A tryptophan on a beta strand was the landmark of this site on a YgjP-like metallopeptidase domain-containing protein from Gleimia. The site also took in a largely hydrophobic loop, a phenylalanine on a helix near the N-terminus, and the C-terminal end of the chain.

Target sequence: MVDFTLYPSPPVFLRTPVFLRAQPAWWVAGSLVTVADLSTYANQPILFRGRNFKLTADTLYLRDVETLSEEAMQRALGQILKARINAMLPMLNDRFEAEPARISIKRMKTRWGSCRPDRRTLSINLHLVHLADELLEYVLVHEYAHFFARGHGRDFYQLMDQHCPDWKQRRKLLNAAVKG

Starting design, a 66-residue minibinder: SFADMKFEEVEKVIKKFNGDYEDAIELVEQIIKQAKEFGSKEAKKLIKKLEKLRKELKEKLKKQKQ

Here is the predicted structure of the unmutated complex.
């Protein structure tokens, strides 16, 4: 494990719903979206979809909302995060001229991500699903850079400057989202 | 800032209510409550912005009922 950077988890209020007109709403990708049953989906533009969900600009459509368990909701959030990561991979792989052999999504208590460069394996914190694309991208670029730089020395920050020029601003925003 | 980004998202949601100020006030009050539980410096900034918005929404609601 090359990456030893500590990232605290997002605060509870980002990871739990609010209620709007008796419907739950969640922070997903930096936006507040309501949850609706997939059977009510009509023809709104879809940002991301999977077998059991459709995410639009303002609504997350899920199966069997009336009986949706907390575990099923967490599984859906993981599927959404995976879809968002997969959408970013072609650009990241092209820019770094490298690709991970495996990306795992995990609940992590002390970090946003980690990299095993010898196996080209990335681990990404499930709680990034609640945060905007700019913050997710920053974490991915950070872990991709560890394919080429073991620590956080000059070579690492040169990669960050090259591939994510505003990384300092994104780091500040990410820290603000999780620190009291 | 974090506070600015979250406030902007709340404003986007409220615009979709298109004059349903009661629903907008309810949303704002829930987010204020959650932000108070977090207690960070950025959460306090967000609360100040949301309290101002809540006041404006309450005035608009009062005028709408006249």
């Amino acid at each position: 494990m090359v990456d030893f950077t500590l990232y605290p988890s997002p605060p509870v209020f980002l990871r739990t719903p609010v209620f709007l007109r008796a419907q739950p709403a969640w922070w997903v990708a930096g936006s507040l979206v309501t949850v609706a049953d997939l059977s009510t989906y009509a023809n709104q533009p879809i940002l991301f979809r999977g077998r059991n969900f459709k995410l639009t600009a303002d609504t997350l459509y899920l199966r069997d909302v009336e009986t949706l368990s907390e575990e099923a909701m967490q599984r859906a959030l993981g599927q959404i995060l995976k879809a968002r990561i997969n959408a970013m991979l072609p650009m990241l792989n092209d820019r770094f001229e490298a690709e991970p052999a495996r990306i795992s999504i995990k609940r992590m208590k002390t970090r946003w991500g980690s990299c095993r460069p010898d196996r080209r394996t990335l681990s990404i914190n499930l709680h990034l699903v609640h945060l905007a694309d700019e913050l997710l991208e920053y974490v991915l670029v950070h872990e991709y850079a560890h394919f080429f730089a073991r620590g956080h020395g000059r070579d690492f920050y040169q990669l960050m400057d090259q591939h994510c020029p505003d990384w300092k601003q994104r780091r500040k925003l990410l820290n603000a989202a999780v620190k009291g | 800032s974090f506070a600015d980004m979250k406030f902007e998202e709340v404003e986007k949601v409220i615009k979709k209510f298109n004059g349903d100020y009661e629903d907008a006030i309810e949303l704002v009050e829930q987010i204020i409550k959650q932000a108070k539980e977090f207690g960070s410096k950025e959460a306090k900034k967000l609360i100040k912005k949301l309290e101002k918005l809540r006041k404006e929404l309450k005035e608009k609601l009062k005028k709408q009922k006249q």

All structures were computed, and each change in binding reflects how a structure prediction model rated that variant's interface, with nothing measured.

At the start, the binder's first helix laid Phe2 on target Phe13, Ala176 and Ala177, Lys6 and Glu9 on target Trp27, and Val13 on target Leu32, while its Lys16 paired with target Asp58. The second helix followed the target loop from Val18 to Arg21, and binder Phe38, in the loop beyond, touched target Pro11, Val178 and Lys179. Each step substituted binder residues in the best design so far, the incumbent.

## Step 1: positions 13 and 34

With p.Val13Tyr/p.Gln34Met, the design ranked about level with the start, which remained the incumbent. Tyr13 reached beyond target Leu32 to Ala25, Val33 and Thr34, hydrogen bonding to the last. Met34 kept target Phe13 and added Thr16. The extra contacts brought no predicted gain, though the two substitutions may have offset each other.

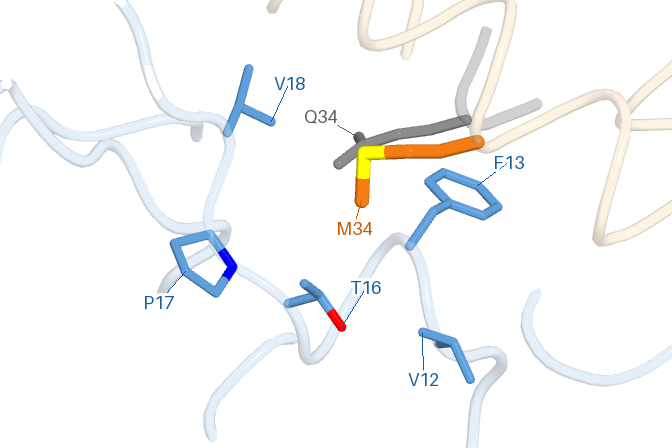
Binder p.Gln34Met, with the old side chain gray and the new one orange, beside target Phe13, Thr16 and Pro17 in blue. Each close-up shows one of several predicted models, with close polar atoms joined by dashes; only those that persist from model to model count as bonds in the text.

## Step 2: positions 9 and 38

The pair p.Glu9Thr/p.Phe38Arg was predicted to bind far worse. Glu9 had rested on target Trp27 and hydrogen bonded to Ser31, while Phe38 had covered target Pro11, Val178 and Lys179. The variant could not be placed reliably, so a shortened reach at position 9 and repulsion from target Lys179 were only possibilities.

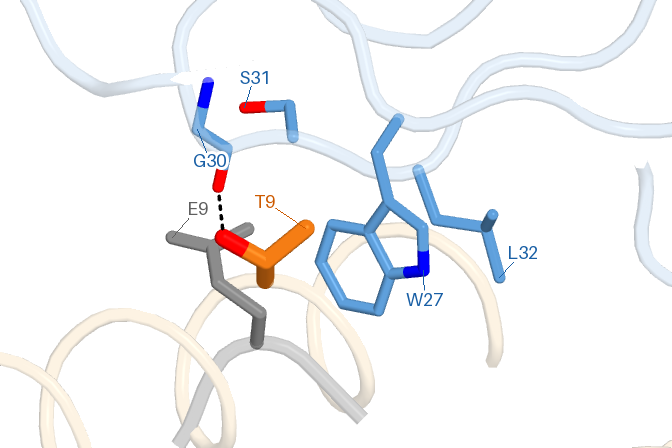
Binder p.Glu9Thr beside target Trp27, Ser31 and Leu32.

## Step 3: positions 9 and 34

Next, p.Glu9Met/p.Gln34Phe ranked lower than the incumbent. Methionine could not reproduce the carboxylate's hydrogen bond to target Ser31, and phenylalanine added bulk where Gln34 had met target Phe13. Either might have hurt, but the modelled complex was too uncertain to tell.

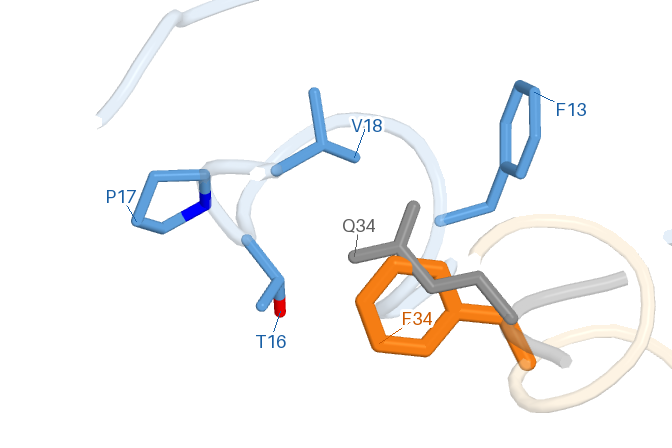
Binder p.Gln34Phe near target Phe13, Thr16, Pro17 and Val18.

## Step 4: positions 16 and 38

The p.Lys16Arg/p.Phe38Ser variant was expected to be a much weaker binder. Arginine kept the positive charge that had paired with target Asp58, whereas serine removed the ring lying against target Pro11 and Val178. That made serine the likelier culprit, although no trustworthy structure supported the inference.

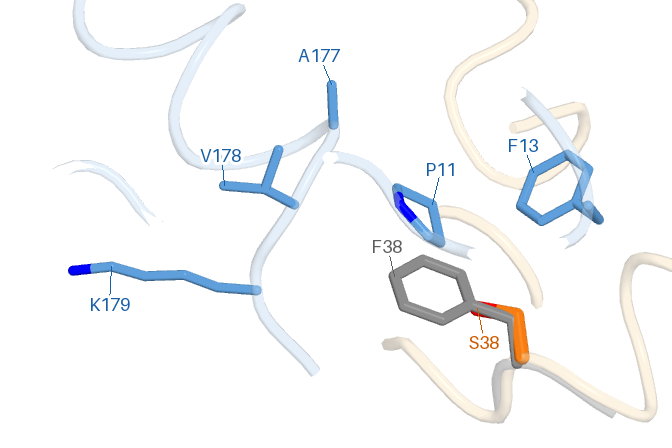
Binder p.Phe38Ser, overlaid on the earlier design's pose, with target Pro11, Val178 and Lys179.

## Step 5: position 13

On its own, p.Val13Phe was predicted to strengthen binding greatly, and the variant became the incumbent. Valine had reached only target Leu32, but the ring spread across Leu20, Ala25, Leu32, Val33 and Thr34, apparently filling a hydrophobic patch between strands and loop. Binder Val10 also settled on target Trp27, and binder Lys6 hydrogen bonded to the backbone of target Gly30. Tyrosine had reached most of this patch in step 1, so its hydroxyl or the accompanying Met34 may have cancelled the benefit.

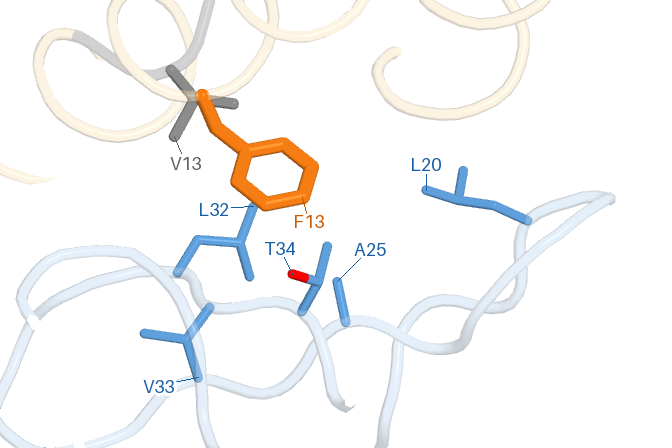
Binder p.Val13Phe among target Leu20, Ala25, Leu32, Val33 and Thr34.

## Step 6: positions 13, 26, 38 and 46

The combination p.Phe13Ala/p.Glu26Asp/p.Phe38His/p.Leu46Met ranked far lower and gave no dependable complex. Alanine removed the newly gained ring, and histidine put a more polar ring where Phe38 had met target Pro11 and Phe13. Binder Glu26 and Leu46 had only grazed the target, so the two lost phenylalanines were the more plausible causes.

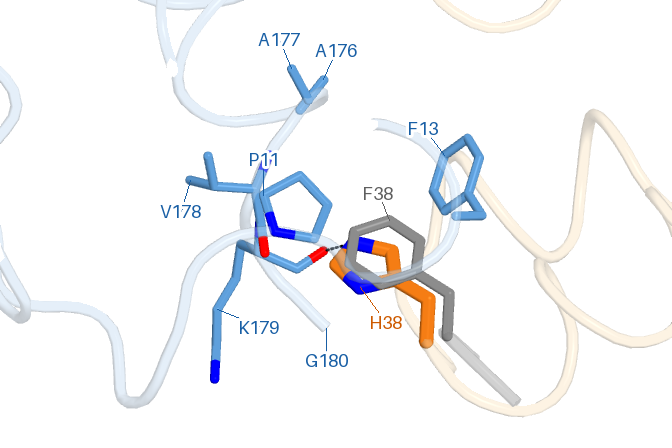
Binder p.Phe38His with target Pro11, Phe13, Val178 and Lys179.

## Step 7: positions 13 and 35

Binding was predicted to be far worse with p.Phe13Tyr/p.Ala35Ile, and the binder's placement was uncertain. A hydroxyl may have been costly to bury near target Leu20 and Leu32, consistent with step 1. Isoleucine could also have crowded the spot where binder Ala35 had just brushed target Phe13.

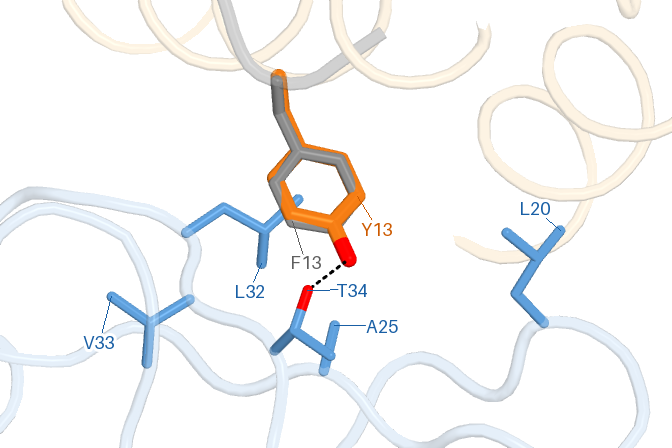
Binder p.Phe13Tyr facing target Leu20, Ala25, Leu32 and Thr34.

## Step 8: positions 30 and 34

In the second helix, p.Gln30Val/p.Gln34Lys was predicted to weaken binding sharply. Val30 kept target Val18 but lost both packing and a backbone hydrogen bond at Phe19. Lys34 traded target Phe13 and a hydrogen bond to the Pro17 backbone for one to Thr16. A new salt bridge from binder Glu26 to target Arg21 did not compensate. The glutamine amides probably suited the exposed backbone of this target loop.

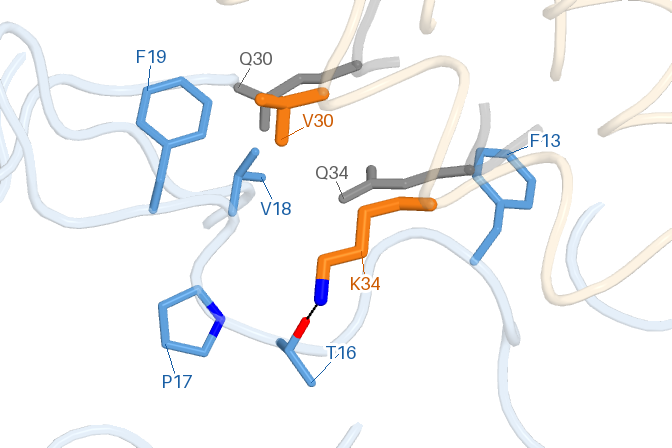
Binder p.Gln30Val/p.Gln34Lys along target Phe13, Thr16, Pro17, Val18 and Phe19.

## Step 9: positions 10, 27, 38 and 40

A much weaker binder was expected from p.Val10Lys/p.Leu27Val/p.Phe38His/p.Ser40Leu. Lysine brought charge where Val10 had touched target Trp27, and valine shortened a side chain that had spanned target Val18, Leu20 and Leu32. Binder Phe38 again became histidine, while Ser40 had no stable contact to lose. Without a reliable structure, the effects could not be untangled.

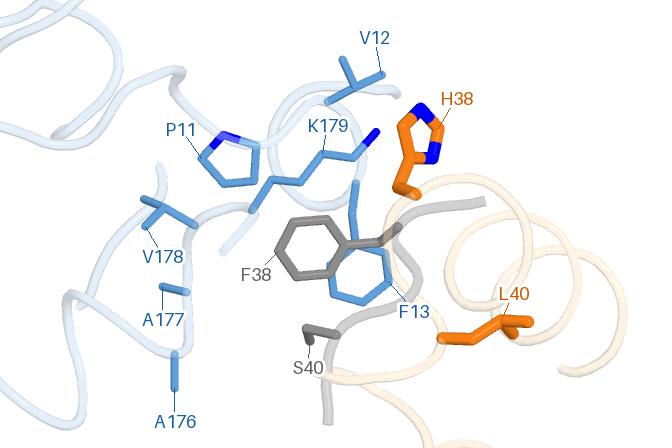
Binder p.Phe38His/p.Ser40Leu, superimposed on the earlier design's pose, near target Pro11, Phe13 and Lys179.

## Step 10: positions 2 and 37

The p.Phe2Asn/p.Glu37His design ranked far below the incumbent. Phe2 had nestled among target Phe13, Leu14, Ala176 and Ala177, whereas Glu37 had hardly reached target Lys179. A small polar amide seemed a poor fit for that nonpolar cluster, though the prediction settled on no clear arrangement.

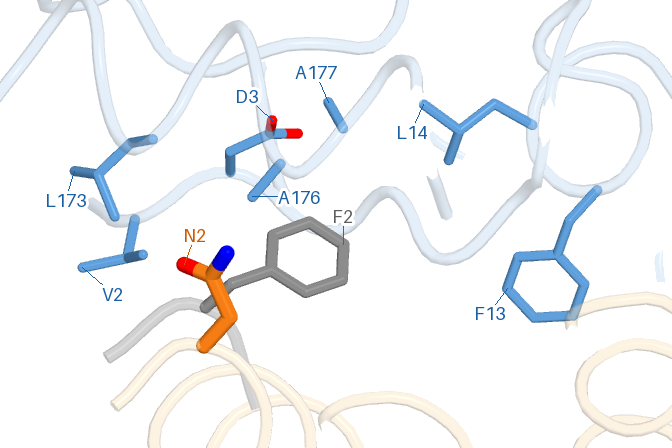
Binder p.Phe2Asn among target Phe13, Leu14, Ala176 and Ala177.

## Step 11: positions 6, 38, 39 and 40

The variant p.Lys6Leu/p.Phe38Met/p.Gly39Lys/p.Ser40Gly was predicted to bind better, and all four substitutions were carried forward. Leu6 gave up the hydrogen bond to target Gly30 but kept Trp27 and added Phe13 and Leu14. Met38 retained target Pro11 and Phe13, exchanging Val178 and Lys179 for Gly180.

Lys39 and Gly40 only skimmed the target, yet binder Glu42 and Ala43 now made main-chain hydrogen bonds with target Gly180, perhaps because moving the glycine let the loop turn differently. Binder Phe2 lost target Phe13, and binder Gln34 lost its bond to target Pro17. No single substitution could be credited.

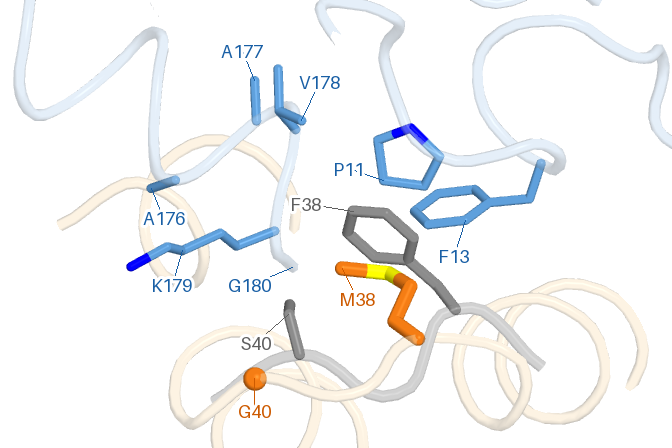
Binder p.Phe38Met/p.Ser40Gly beside target Pro11, Phe13, Lys179 and Gly180.

## Step 12: positions 9 and 47

Predicted binding was essentially unchanged by p.Glu9Ser/p.Ile47Val, so the incumbent stayed. Serine still touched target Trp27 and replaced the hydrogen bond to Ser31 with one to the Leu32 backbone, apparently an even trade. Neither residue at binder position 47 made a lasting target contact.

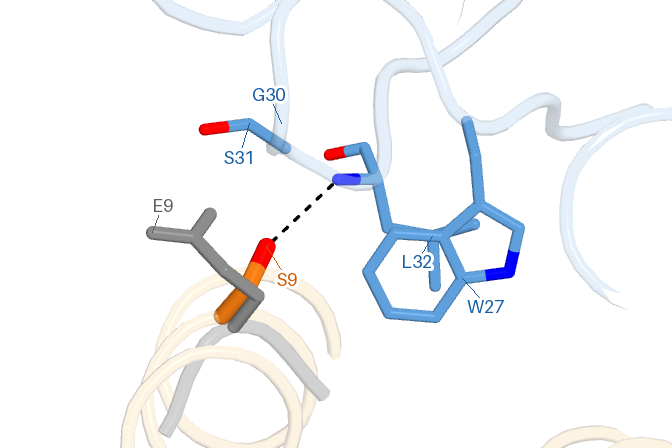
Binder p.Glu9Ser with target Trp27, Gly30, Ser31 and Leu32.

## Step 13: position 9

Alone, p.Glu9Ser also ranked about the same and was not kept. The hydrogen bond again moved from target Ser31 to the Leu32 backbone, with the Trp27 contact preserved. This suggested that the glutamate's charge was dispensable and that binder Val47 had masked nothing.

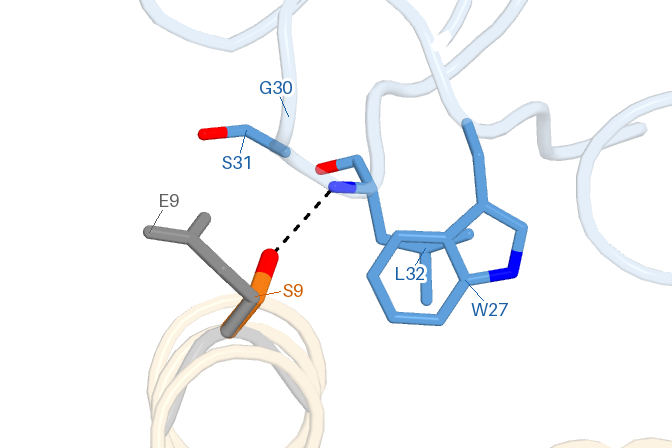
Binder p.Glu9Ser next to target Trp27, Ser31 and Leu32.

## Step 14: positions 2, 13, 20 and 38

Together, p.Phe2Ile/p.Phe13Leu/p.Asp20Ser/p.Met38Phe were predicted to weaken binding. Ile2 kept target Ala177 and gained Leu173 but left Leu14 and Ala176. Leu13 touched target Leu20 and Leu32 but missed Ala25, Val33 and Thr34. Phe38 lost methionine's contact with target Phe13, and position 20 stayed off the interface. Reduced coverage by the smaller side chains at 2 and 13 was a reasonable explanation, though neither was isolated.

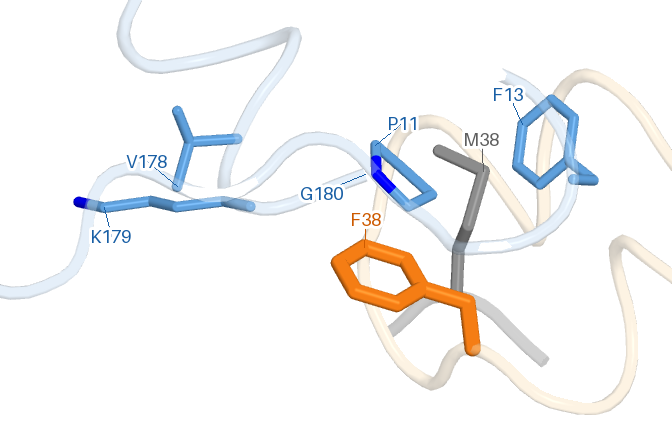
Binder p.Met38Phe near target Pro11, Phe13 and Gly180.

## Step 15: positions 17 and 38

With p.Phe17Leu/p.Met38Gln, the design was expected to be a stronger binder and became the incumbent. The local contacts did not explain this: Leu17 let go of target Leu20, and Gln38 kept target Pro11 and Phe13 but lost Gly180. The benefit may have been indirect, since binder Phe13 regained target Leu20, while binder Glu22 formed a salt bridge with target Arg21 and binder Asp23 hydrogen bonded to that arginine's backbone.

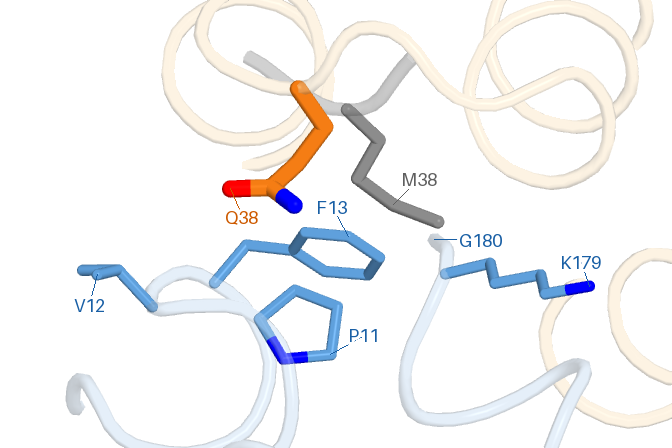
Binder p.Met38Gln alongside target Pro11, Phe13, Lys179 and Gly180.

## Step 16: positions 9, 16, 41 and 46

The set p.Glu9Arg/p.Lys16Leu/p.Lys41Pro/p.Leu46Tyr ranked far lower. Leu16 still touched target Asp58 but lacked lysine's salt bridge and backbone hydrogen bond. Arg9 kept target Trp27 and bonded to Ser31 instead of Leu32, and binder Asp23 lost its hydrogen bond to target Arg21. Pro41 and Tyr46 had the same partners as their predecessors. The broken charge pair was a likely contributor, though proline might also have disturbed the third helix.

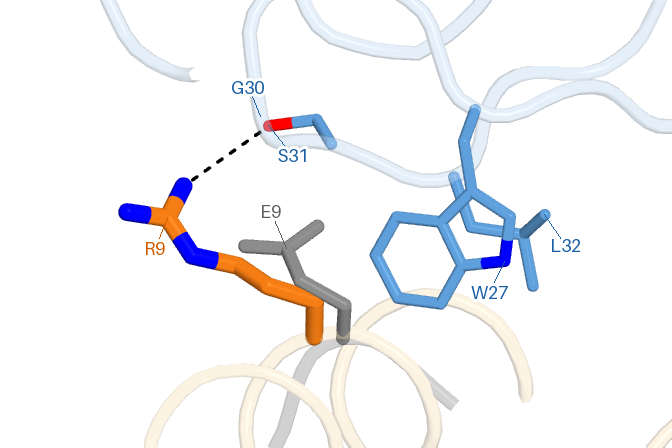
Binder p.Glu9Arg beside target Trp27, Ser31 and Leu32.

## Step 17: positions 2 and 16

The p.Phe2Trp/p.Lys16Glu variant was predicted to bind much worse. Glu16 placed a negative charge close to target Asp58, presumably turning attraction into repulsion. Trp2 kept target Ala176 and Ala177 but swapped Leu14 for Phe13. Binder Phe13 also lost target Leu20 and Val33, and the salt bridge to target Arg21 disappeared. The charge reversal fitted the previous step, but tryptophan's bulk could have contributed.

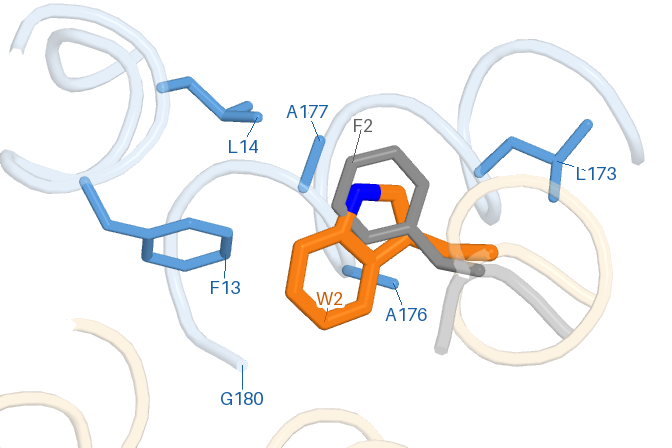
Binder p.Phe2Trp among target Phe13, Leu14, Ala176 and Ala177.

## Step 18: positions 6 and 40

A weaker binder was expected from p.Leu6Tyr/p.Gly40Ser. Tyr6 held target Leu14 and Trp27 but lost Phe13, while Ser40 stayed peripheral. Binder Phe2 left target Leu14, binder Gln38 left target Phe13, and binder Glu42 lost its main-chain bond to target Gly180. A bulkier residue at 6 or a less flexible loop could have shifted the fit.

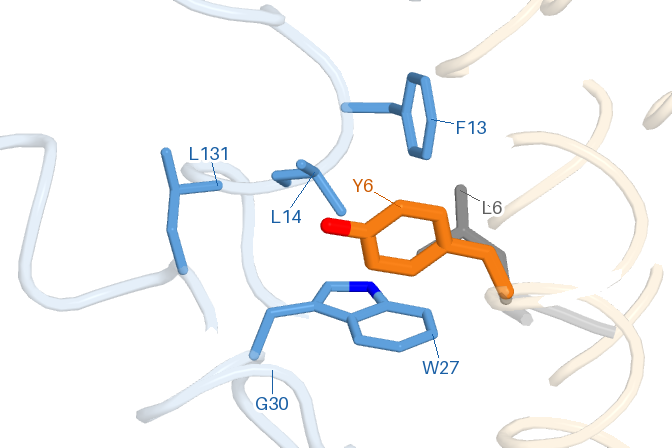
Binder p.Leu6Tyr with target Phe13, Leu14 and Trp27.

## What the predictions favored

The best design came from step 15 and ranked far higher than the start. It carried p.Lys6Leu/p.Val13Phe/p.Phe17Leu/p.Phe38Gln/p.Gly39Lys/p.Ser40Gly, and its interface was modelled with confidence.

Final sequence: SFADMLFEEVEKFIKKLNGDYEDAIELVEQIIKQAKEQKGKEAKKLIKKLEKLRKELKEKLKKQKQ

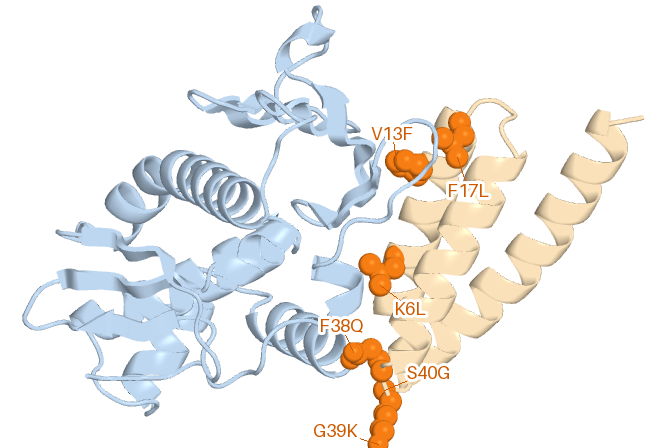
The whole final complex, with the target pale blue, the binder pale orange and side chains that differ from the start as orange spheres.

The predictions most clearly favored phenylalanine at binder position 13, over the patch around target Leu32, the only gain traced to a single substitution. The best design also had Phe2 against the target's C-terminal helix, Leu6 across target Phe13, Leu14 and Trp27, and nonpolar side chains at binder positions 10 and 27.

Around that hydrophobic core, the predictions favored binder Lys16 opposite target Asp58, glutamines at binder positions 30 and 34 along the target loop, and acidic residues near target Arg21. Binder position 9 accepted glutamate or serine, each hydrogen bonding to the target strand. Methionine or glutamine at binder position 38 appeared in improved designs alongside Gly40, with the third helix's backbone meeting target Gly180.

The evidence on what to avoid came from combined substitutions and was less certain. Lower-ranked designs had replaced binder Phe13 with alanine, leucine or tyrosine, changed Phe2 or Leu6, removed the positive charge at 16, dropped both glutamines at 30 and 34, or put arginine, serine or histidine at 38.